# Designing a nanobody against an HxlR family regulator

The target is an HxlR family transcriptional regulator from Gammaproteobacteria.

Target sequence: MANSKARRAENNLEKESSRAECGDMQSCPVTTAIDVIGGKWKVIILYQLRGKTLRFGELKRSIPRITQKMLTHQLRELEADKLITRHVYAEVPPKVEYTSTDLAERLNPALDLLCEWGSEYQKAHQD

Starting nanobody, numbered sequentially along the chain: DVQLVESGGGSVQAGGSLRLSCAASGKIDDDYLYGWFRQAPGKEREGVAAGFAADGSTYYADSVKGRFTVSLDNAENTVYLQMNSLKPEDTALYYCAASDWYGDDSDERGKFDYWGQGTQVTVSS

Predicted structure:
Amino acid sequence: MANSKARRAENNLEKESSRAECGDMQSCPVTTAIDVIGGKWKVIILYQLRGKTLRFGELKRSIPRITQKMLTHQLRELEADKLITRHVYAEVPPKVEYTSTDLAERLNPALDLLCEWGSEYQKAHQD
Amino acid sequence: DVQLVESGGGSVQAGGSLRLSCAASGKIDDDYLYGWFRQAPGKEREGVAAGFAADGSTYYADSVKGRFTVSLDNAENTVYLQMNSLKPEDTALYYCAASDWYGDDSDERGKFDYWGQGTQVTVSS
Repeated sequence: MANSKARRAENNLEKESSRAECGDMQSCPVTTAIDVIGGKWKVIILYQLRGKTLRFGELKRSIPRITQKMLTHQLRELEADKLITRHVYAEVPPKVEYTSTDLAERLNPALDLLCEWGSEYQKAHQD
Repeated sequence: DVQLVESGGGSVQAGGSLRLSCAASGKIDDDYLYGWFRQAPGKEREGVAAGFAADGSTYYADSVKGRFTVSLDNAENTVYLQMNSLKPEDTALYYCAASDWYGDDSDERGKFDYWGQGTQVTVSS
């Protein structure tokens, strides 16, 4: 079937073009993603906020090794990058909640793949 | 370990003013939420005013808004509650409270890590 081979070649060219752009320059989208969510804690925080509204203490308890100061710092950066929203309700004591944004929610498939890869890596290095 | 000691309570006639002080033994740094609560006889404890040490934002119960001001003096490590235009309904035992962010995890309102013993405010008509 000549047409199906031509479609495969065309699809391969599209894939190669995307990979070349991604790996080529400072504007590479993968580099941008790493710059934004890189580090030890931001991905973990975004994972905890998937489909949830959480308060600071709930986040801290879900990531017990993070310090309070580090969590505060990470949340401020995530908010500045528009990956989370901080909601303050004017009552006493004030209620503060965090949610992920639509932009951050689009990372969920990638976070799932990172989790799967990390699990496989852990099993391969259990000894 | 933060110990909180309130002072400045007393009796005043309606329309008067009082200033409550809360001296802290440990540093109330940028990680802290601080506040004042009150409990009248036969009633549940209620939040009066609170503030975040990090950015200085403050929050007030509707019943005291515009009349009370909460503040933190970092140099004296002291929390204040300025109470103006006092009403008989403000009569209560007033408690100072503080918690770091970790301790203010609450779906459980009013659960602070550190509490004072309270100071009585009595407003006569």

All structures and outcomes here are computed rather than measured, with each replacement's effect inferred from how a model rates the predicted interface.

## The target's Val88–Pro94 stretch and the binder's CDR3

Round 1 puts aspartate in place of Tyr59, in the binder's CDR2, and scores far below the starting design. The tyrosine lies against the target's Val88, Ala90 and Pro94, whereas the variant cannot be placed reliably. A short, charged side chain is probably a poor cover for this nonpolar patch. The start remains the running best.

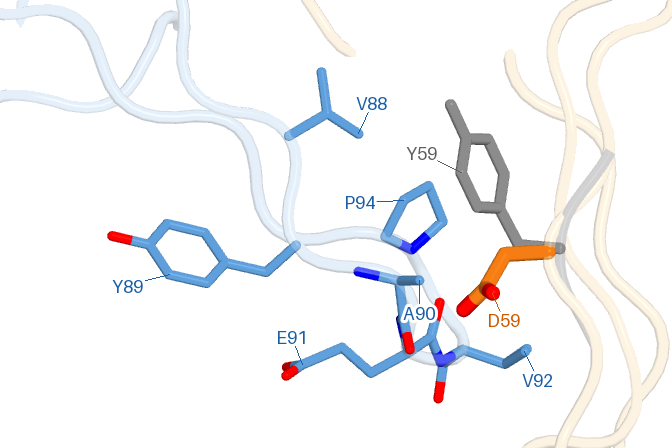
Aspartate at 59, overlaid on the earlier pose near the target's Val88, Ala90 and Pro94, with the old side chain gray, the new one orange and target residues blue. The close-ups each come from a single predicted structure, whose polar contacts are dashed; the text goes by what most predictions agree on, which may be fewer bonds.

Lysine in place of Arg109, in CDR3, scores about level with the running best in round 2. Neither side chain keeps a hold on the target, and the charge is unchanged. Arginine stays.

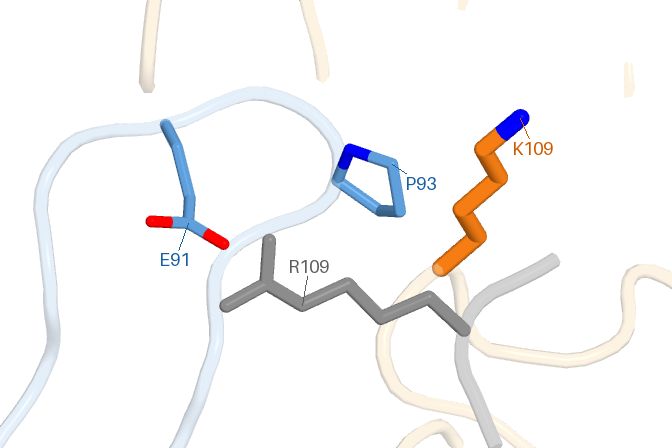
Lysine in place of Arg109, with the target's Glu91 and Pro93.

Round 3 tries glutamate in place of CDR3's Tyr102, and the result is roughly a tie. The tyrosine only grazes the target's Phe56, while glutamate rests against it, forms a salt bridge with Arg86 and hydrogen-bonds to Tyr98. The binder's Asp29 also pairs with the target's Lys69. These contacts do not explain the flat result, and the replacement is dropped.

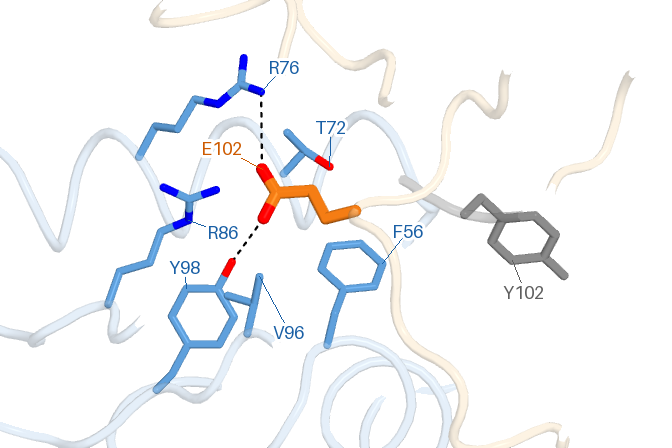
Glutamate in place of Tyr102, with the target's Phe56, Arg86 and Tyr98.

In round 4, glutamine in place of Tyr59, aspartate in place of Ser106 and methionine in place of Asp107 together score far below the running best. No dependable pose emerges. The two CDR3 residues had little or no contact to lose, so suspicion falls on Tyr59, as in round 1, though this combination cannot prove it.

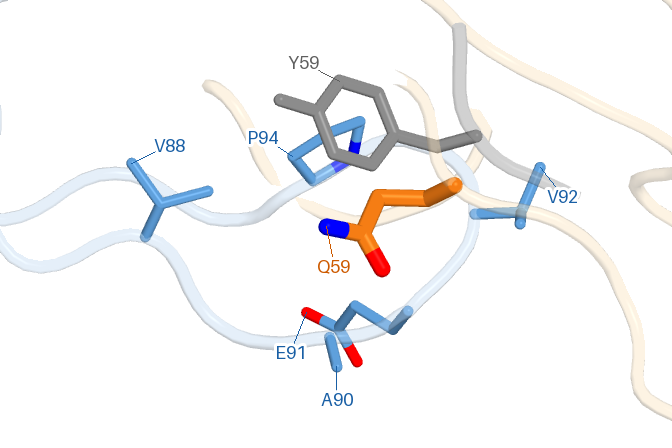
Glutamine in place of Tyr59, with the target's Val88, Ala90 and Pro94.

Round 5 combines leucine in place of Phe52, histidine in place of Tyr102 and arginine in place of Asp107, and scores below the running best. The variant's position is uncertain. Phe52, in CDR2, had leaned on the target's Pro94, and Asp107 had brushed its Arg55. Losing the ring or bringing two arginines together could each hurt.

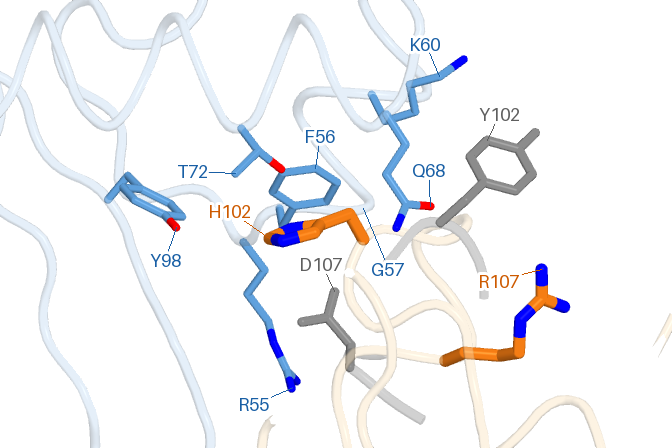
Histidine at 102 and arginine at 107, overlaid on the earlier pose near the target's Arg55 and Phe56.

## The rim of the interface

With leucine in place of Ile28, in CDR1, round 6 scores much like the running best, still the starting design. Neither of these similar hydrophobic residues engages the target consistently, and isoleucine stays.

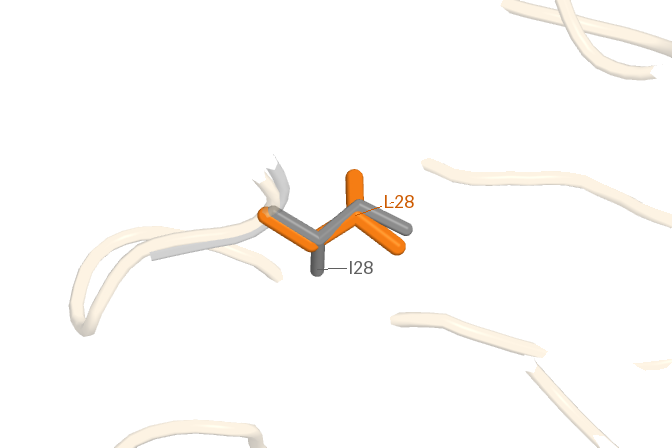
Leucine in place of Ile28, with no target residue close enough to draw.

Round 7 brings threonine in place of Tyr102, lysine in place of Asp105 and glutamine in place of Ser106, with essentially no change in score. Threonine skims the target's Phe56 as tyrosine did, and the other two make no lasting contact. The pose shifts, and the binder's Asp104 meets the target's Gly57 and pairs with Arg61, perhaps making up for Asp105's faint contacts there. None is kept.

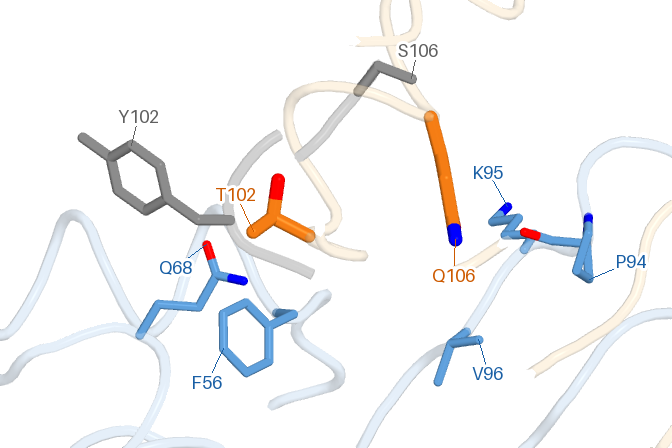
Threonine in place of Tyr102 and glutamine in place of Ser106, with the target's Phe56, Gln68 and Lys95.

Threonine in place of Asp100, serine in place of Asp105 and threonine in place of Ser106 leave round 8 on a par with the running best. The new residues only brush the target's Gln68, Arg55 and Arg61, and the old ones did no more. This part of CDR3 seems tolerant of small polar side chains, but none is carried forward.

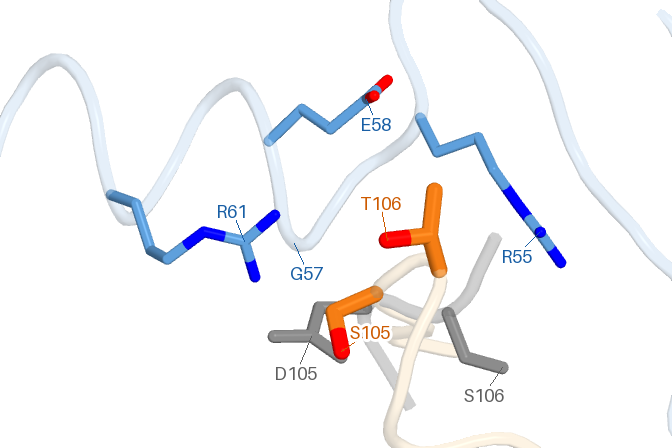
Serine in place of Asp105 and threonine in place of Ser106, with the target's Arg55 and Arg61.

## The target's Arg76, Glu79 and Arg86

Round 9 places arginine in place of Ala54, in CDR2, and scores above the running best. Alanine had no regular partner, but arginine reaches the target's Glu79 to form a salt bridge and lies along Arg86. The bridge and packing apparently outweigh the nearby like charge. Elsewhere, the binder's Asp31 pairs with the target's Lys69, and its Asp105 with Arg55. This becomes the running best.

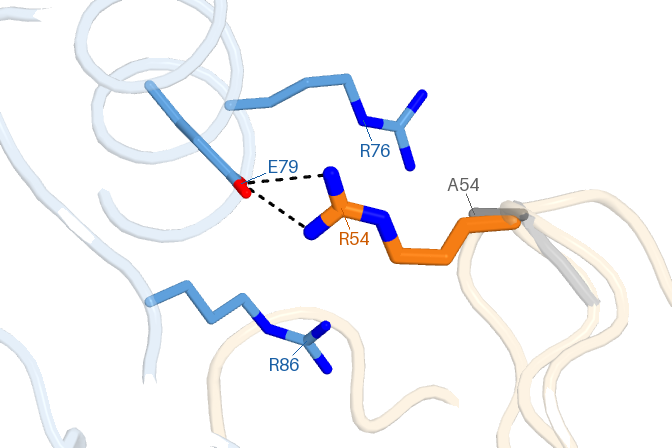
Arginine in place of Ala54, with the target's Arg76, Glu79 and Arg86.

Round 10 uses glutamate in place of Asp30, asparagine in place of Phe52 and lysine in place of Asp105, and lands far below the new running best. Position 30 loses a backbone hydrogen bond to the target's Arg76. Asparagine gives up the ring's contact with Pro94 and Val96, and lysine trades the Arg55 salt bridge for a hydrogen bond to Gln68. Contacts gained elsewhere evidently fail to compensate, and no single replacement can be blamed.

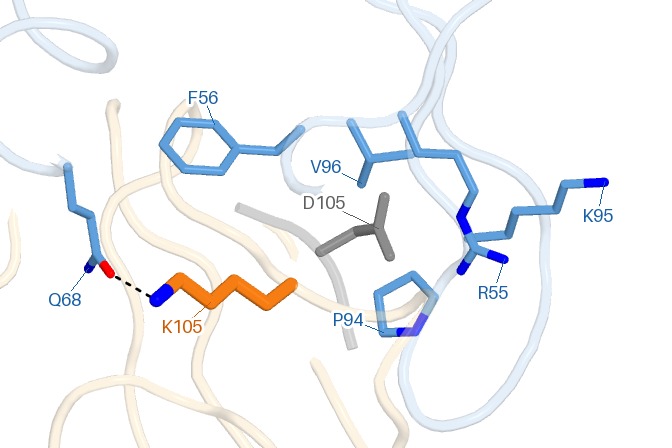
Lysine in place of Asp105, with the target's Arg55, Gln68 and Val96.

Aspartate in place of CDR3's Gly110 makes little difference to the score in round 11. Neither residue has a consistent target partner. The bridge from the binder's Asp31 to the target's Lys69 disappears, which suggests it matters little. Glycine stays.

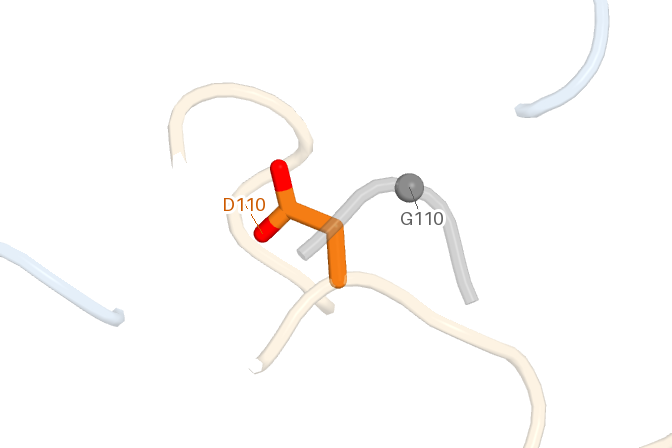
Aspartate in place of Gly110, with no target residue close enough to draw.

In round 12, glutamate in place of Trp101 and asparagine in place of Gly103 score above the running best. The tryptophan touched the target's Phe56 and Gln68 at the start, but has no stable contact by now. Glutamate forms a salt bridge with Arg86, while asparagine only grazes Gln68, and the binder's Asp104 takes over Arg55 from Asp105. The Arg86 bridge is a plausible cause, although it is not isolated and a similar one brought no gain in round 3. Both replacements are kept.

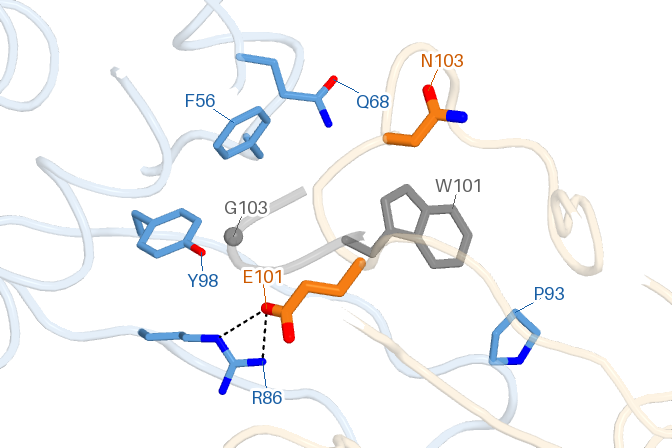
Glutamate in place of Trp101 and asparagine in place of Gly103, with the target's Gln68 and Arg86.

## The binder's CDR2 and its neighboring loops

Serine in place of Arg54 sends round 13 far below the running best. Arginine bridges to the target's Glu79 and lies against Arg76 and Arg86, whereas serine merely brushes Arg76. Together with round 9, this suggests the position needs a long, positive side chain.

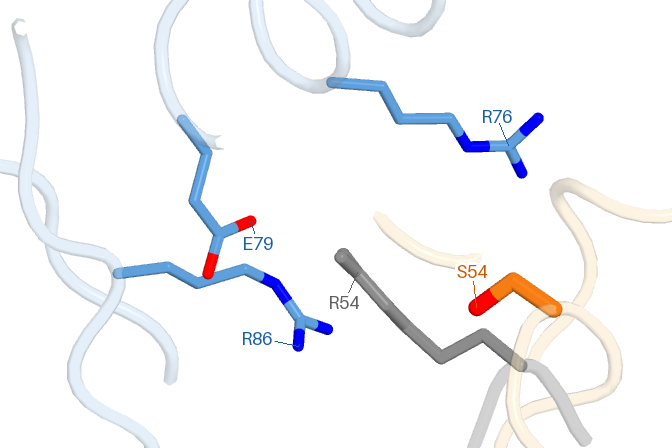
Serine in place of Arg54, with the target's Arg76, Glu79 and Arg86.

Round 14 pairs glycine in place of Phe52 with lysine in place of Arg54, and scores far below the running best. The model finds no convincing placement. Glycine removes the ring that covered the target's Val88, Pro94 and Val96, so whether lysine could stand in for arginine remains open.

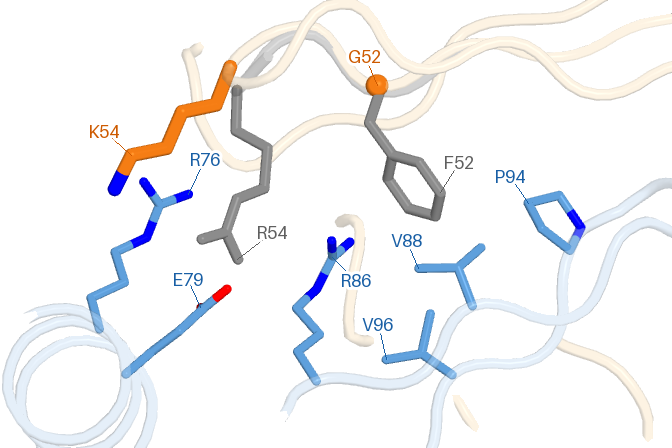
Glycine at 52 and lysine at 54, overlaid on the earlier pose near the target's Glu79, Val88 and Pro94.

For round 15, serine in place of Arg54 comes with proline in place of CDR3's Phe112, and the score falls far below the running best. Serine loses the target's Glu79, proline loses the phenylalanine's contact with Pro93, and the binder's Asp30 lets go of Arg76. Serine alone caused a large drop, so proline's share is unknown.

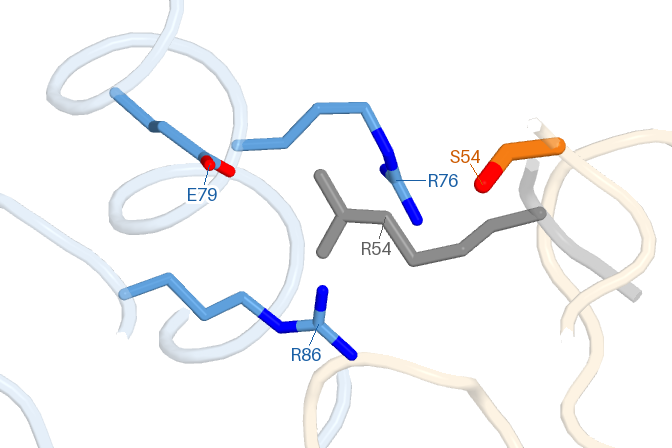
Serine at position 54, with the target's Arg76, Glu79 and Arg86.

Round 16 tests leucine in place of Phe52, glutamate in place of Asp104 and phenylalanine in place of Asp107, and comes in far below the running best. Leucine keeps the target's Val88 and Pro94 but misses Val96. Glutamate pairs with Arg61 instead of Arg55, which passes to the binder's Glu108, and loses a backbone hydrogen bond to Gly57. Phenylalanine only skims Pro93 and Pro94. Thinner hydrophobic cover or the rearranged loop could be responsible.

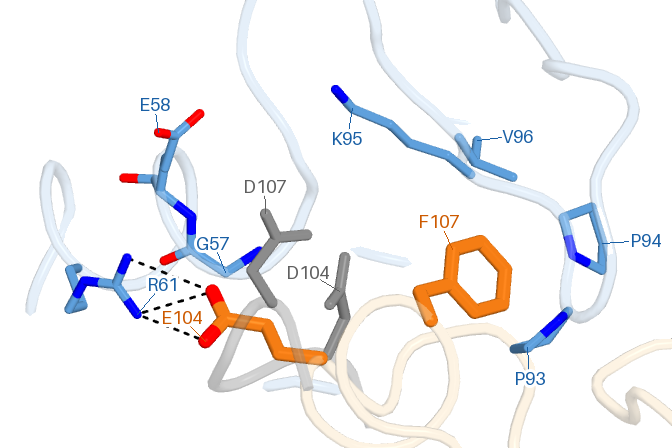
Glutamate in place of Asp104 and phenylalanine in place of Asp107, with the target's Gly57, Arg61 and Pro93.

Asparagine in place of Asp31, aspartate in place of Ser106 and methionine in place of Phe112 score above the running best in round 17. Asparagine turns a salt bridge with the target's Arg76 into a hydrogen bond, position 106 still just grazes Arg55, and methionine touches Pro93 more lightly. These changes hardly explain the gain. It may come from the binder's Tyr102, which now lies against Arg76 and makes a backbone hydrogen bond to Gln68. All three replacements are kept.

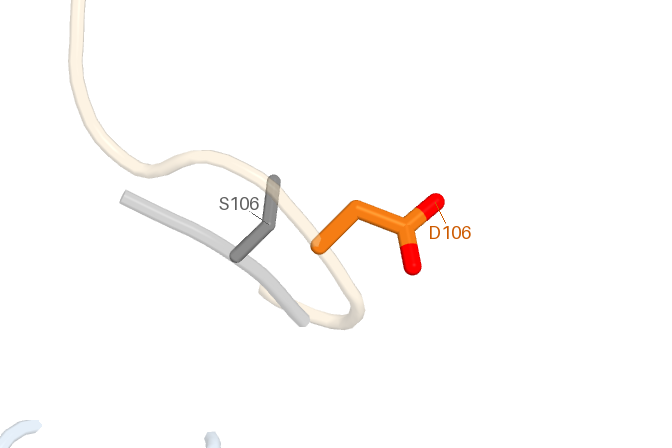
Aspartate in place of Ser106, with no target residue close enough to draw.

## What this target wants

The round 17 design is the overall best and scores far above the start, with a confidently predicted interface. It carries Asn31, Arg54, Glu101, Asn103, Asp106 and Met112.

Final sequence: DVQLVESGGGSVQAGGSLRLSCAASGKIDDNYLYGWFRQAPGKEREGVAAGFARDGSTYYADSVKGRFTVSLDNAENTVYLQMNSLKPEDTALYYCAASDEYNDDDDERGKMDYWGQGTQVTVSS

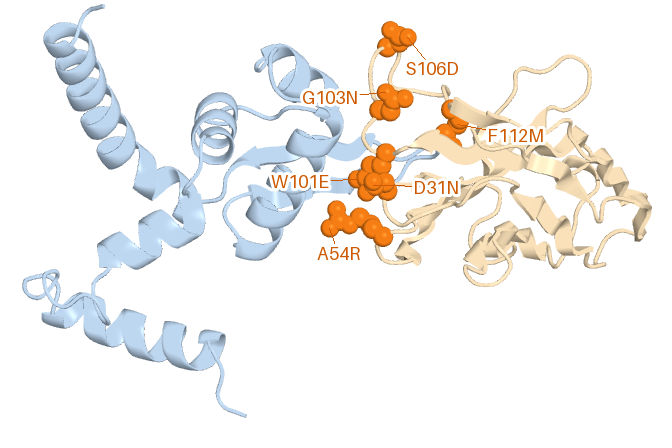
The final complex, with the target pale blue, the binder pale orange and side chains that differ from the start as orange spheres.

The predictions favor broad hydrophobic cover over the target's Val88, Ala90, Pro93, Pro94 and Val96. The binder's Phe52 and Tyr59 supply aromatic rings, joined by the untested Leu33 and framework Phe37. Every variant that changes 52 or 59 scores lower, although only aspartate at 59 is tested alone.

On the charged patch, the predictions favor arginine at binder position 54, reaching the target's Glu79, and the best design adds glutamate at 101 opposite Arg86. The binder's Asp30, Asn31 and Tyr102 hydrogen-bond to the target's Arg76, with Tyr102 also resting on Phe56 and Thr72. The replacements tried alone at binder positions 28, 109 and 110 change little.

The modelled results argue against small or polar residues in place of the binder's Phe52 and Tyr59, against a short side chain at 54, and against assuming that every added salt bridge improves a design.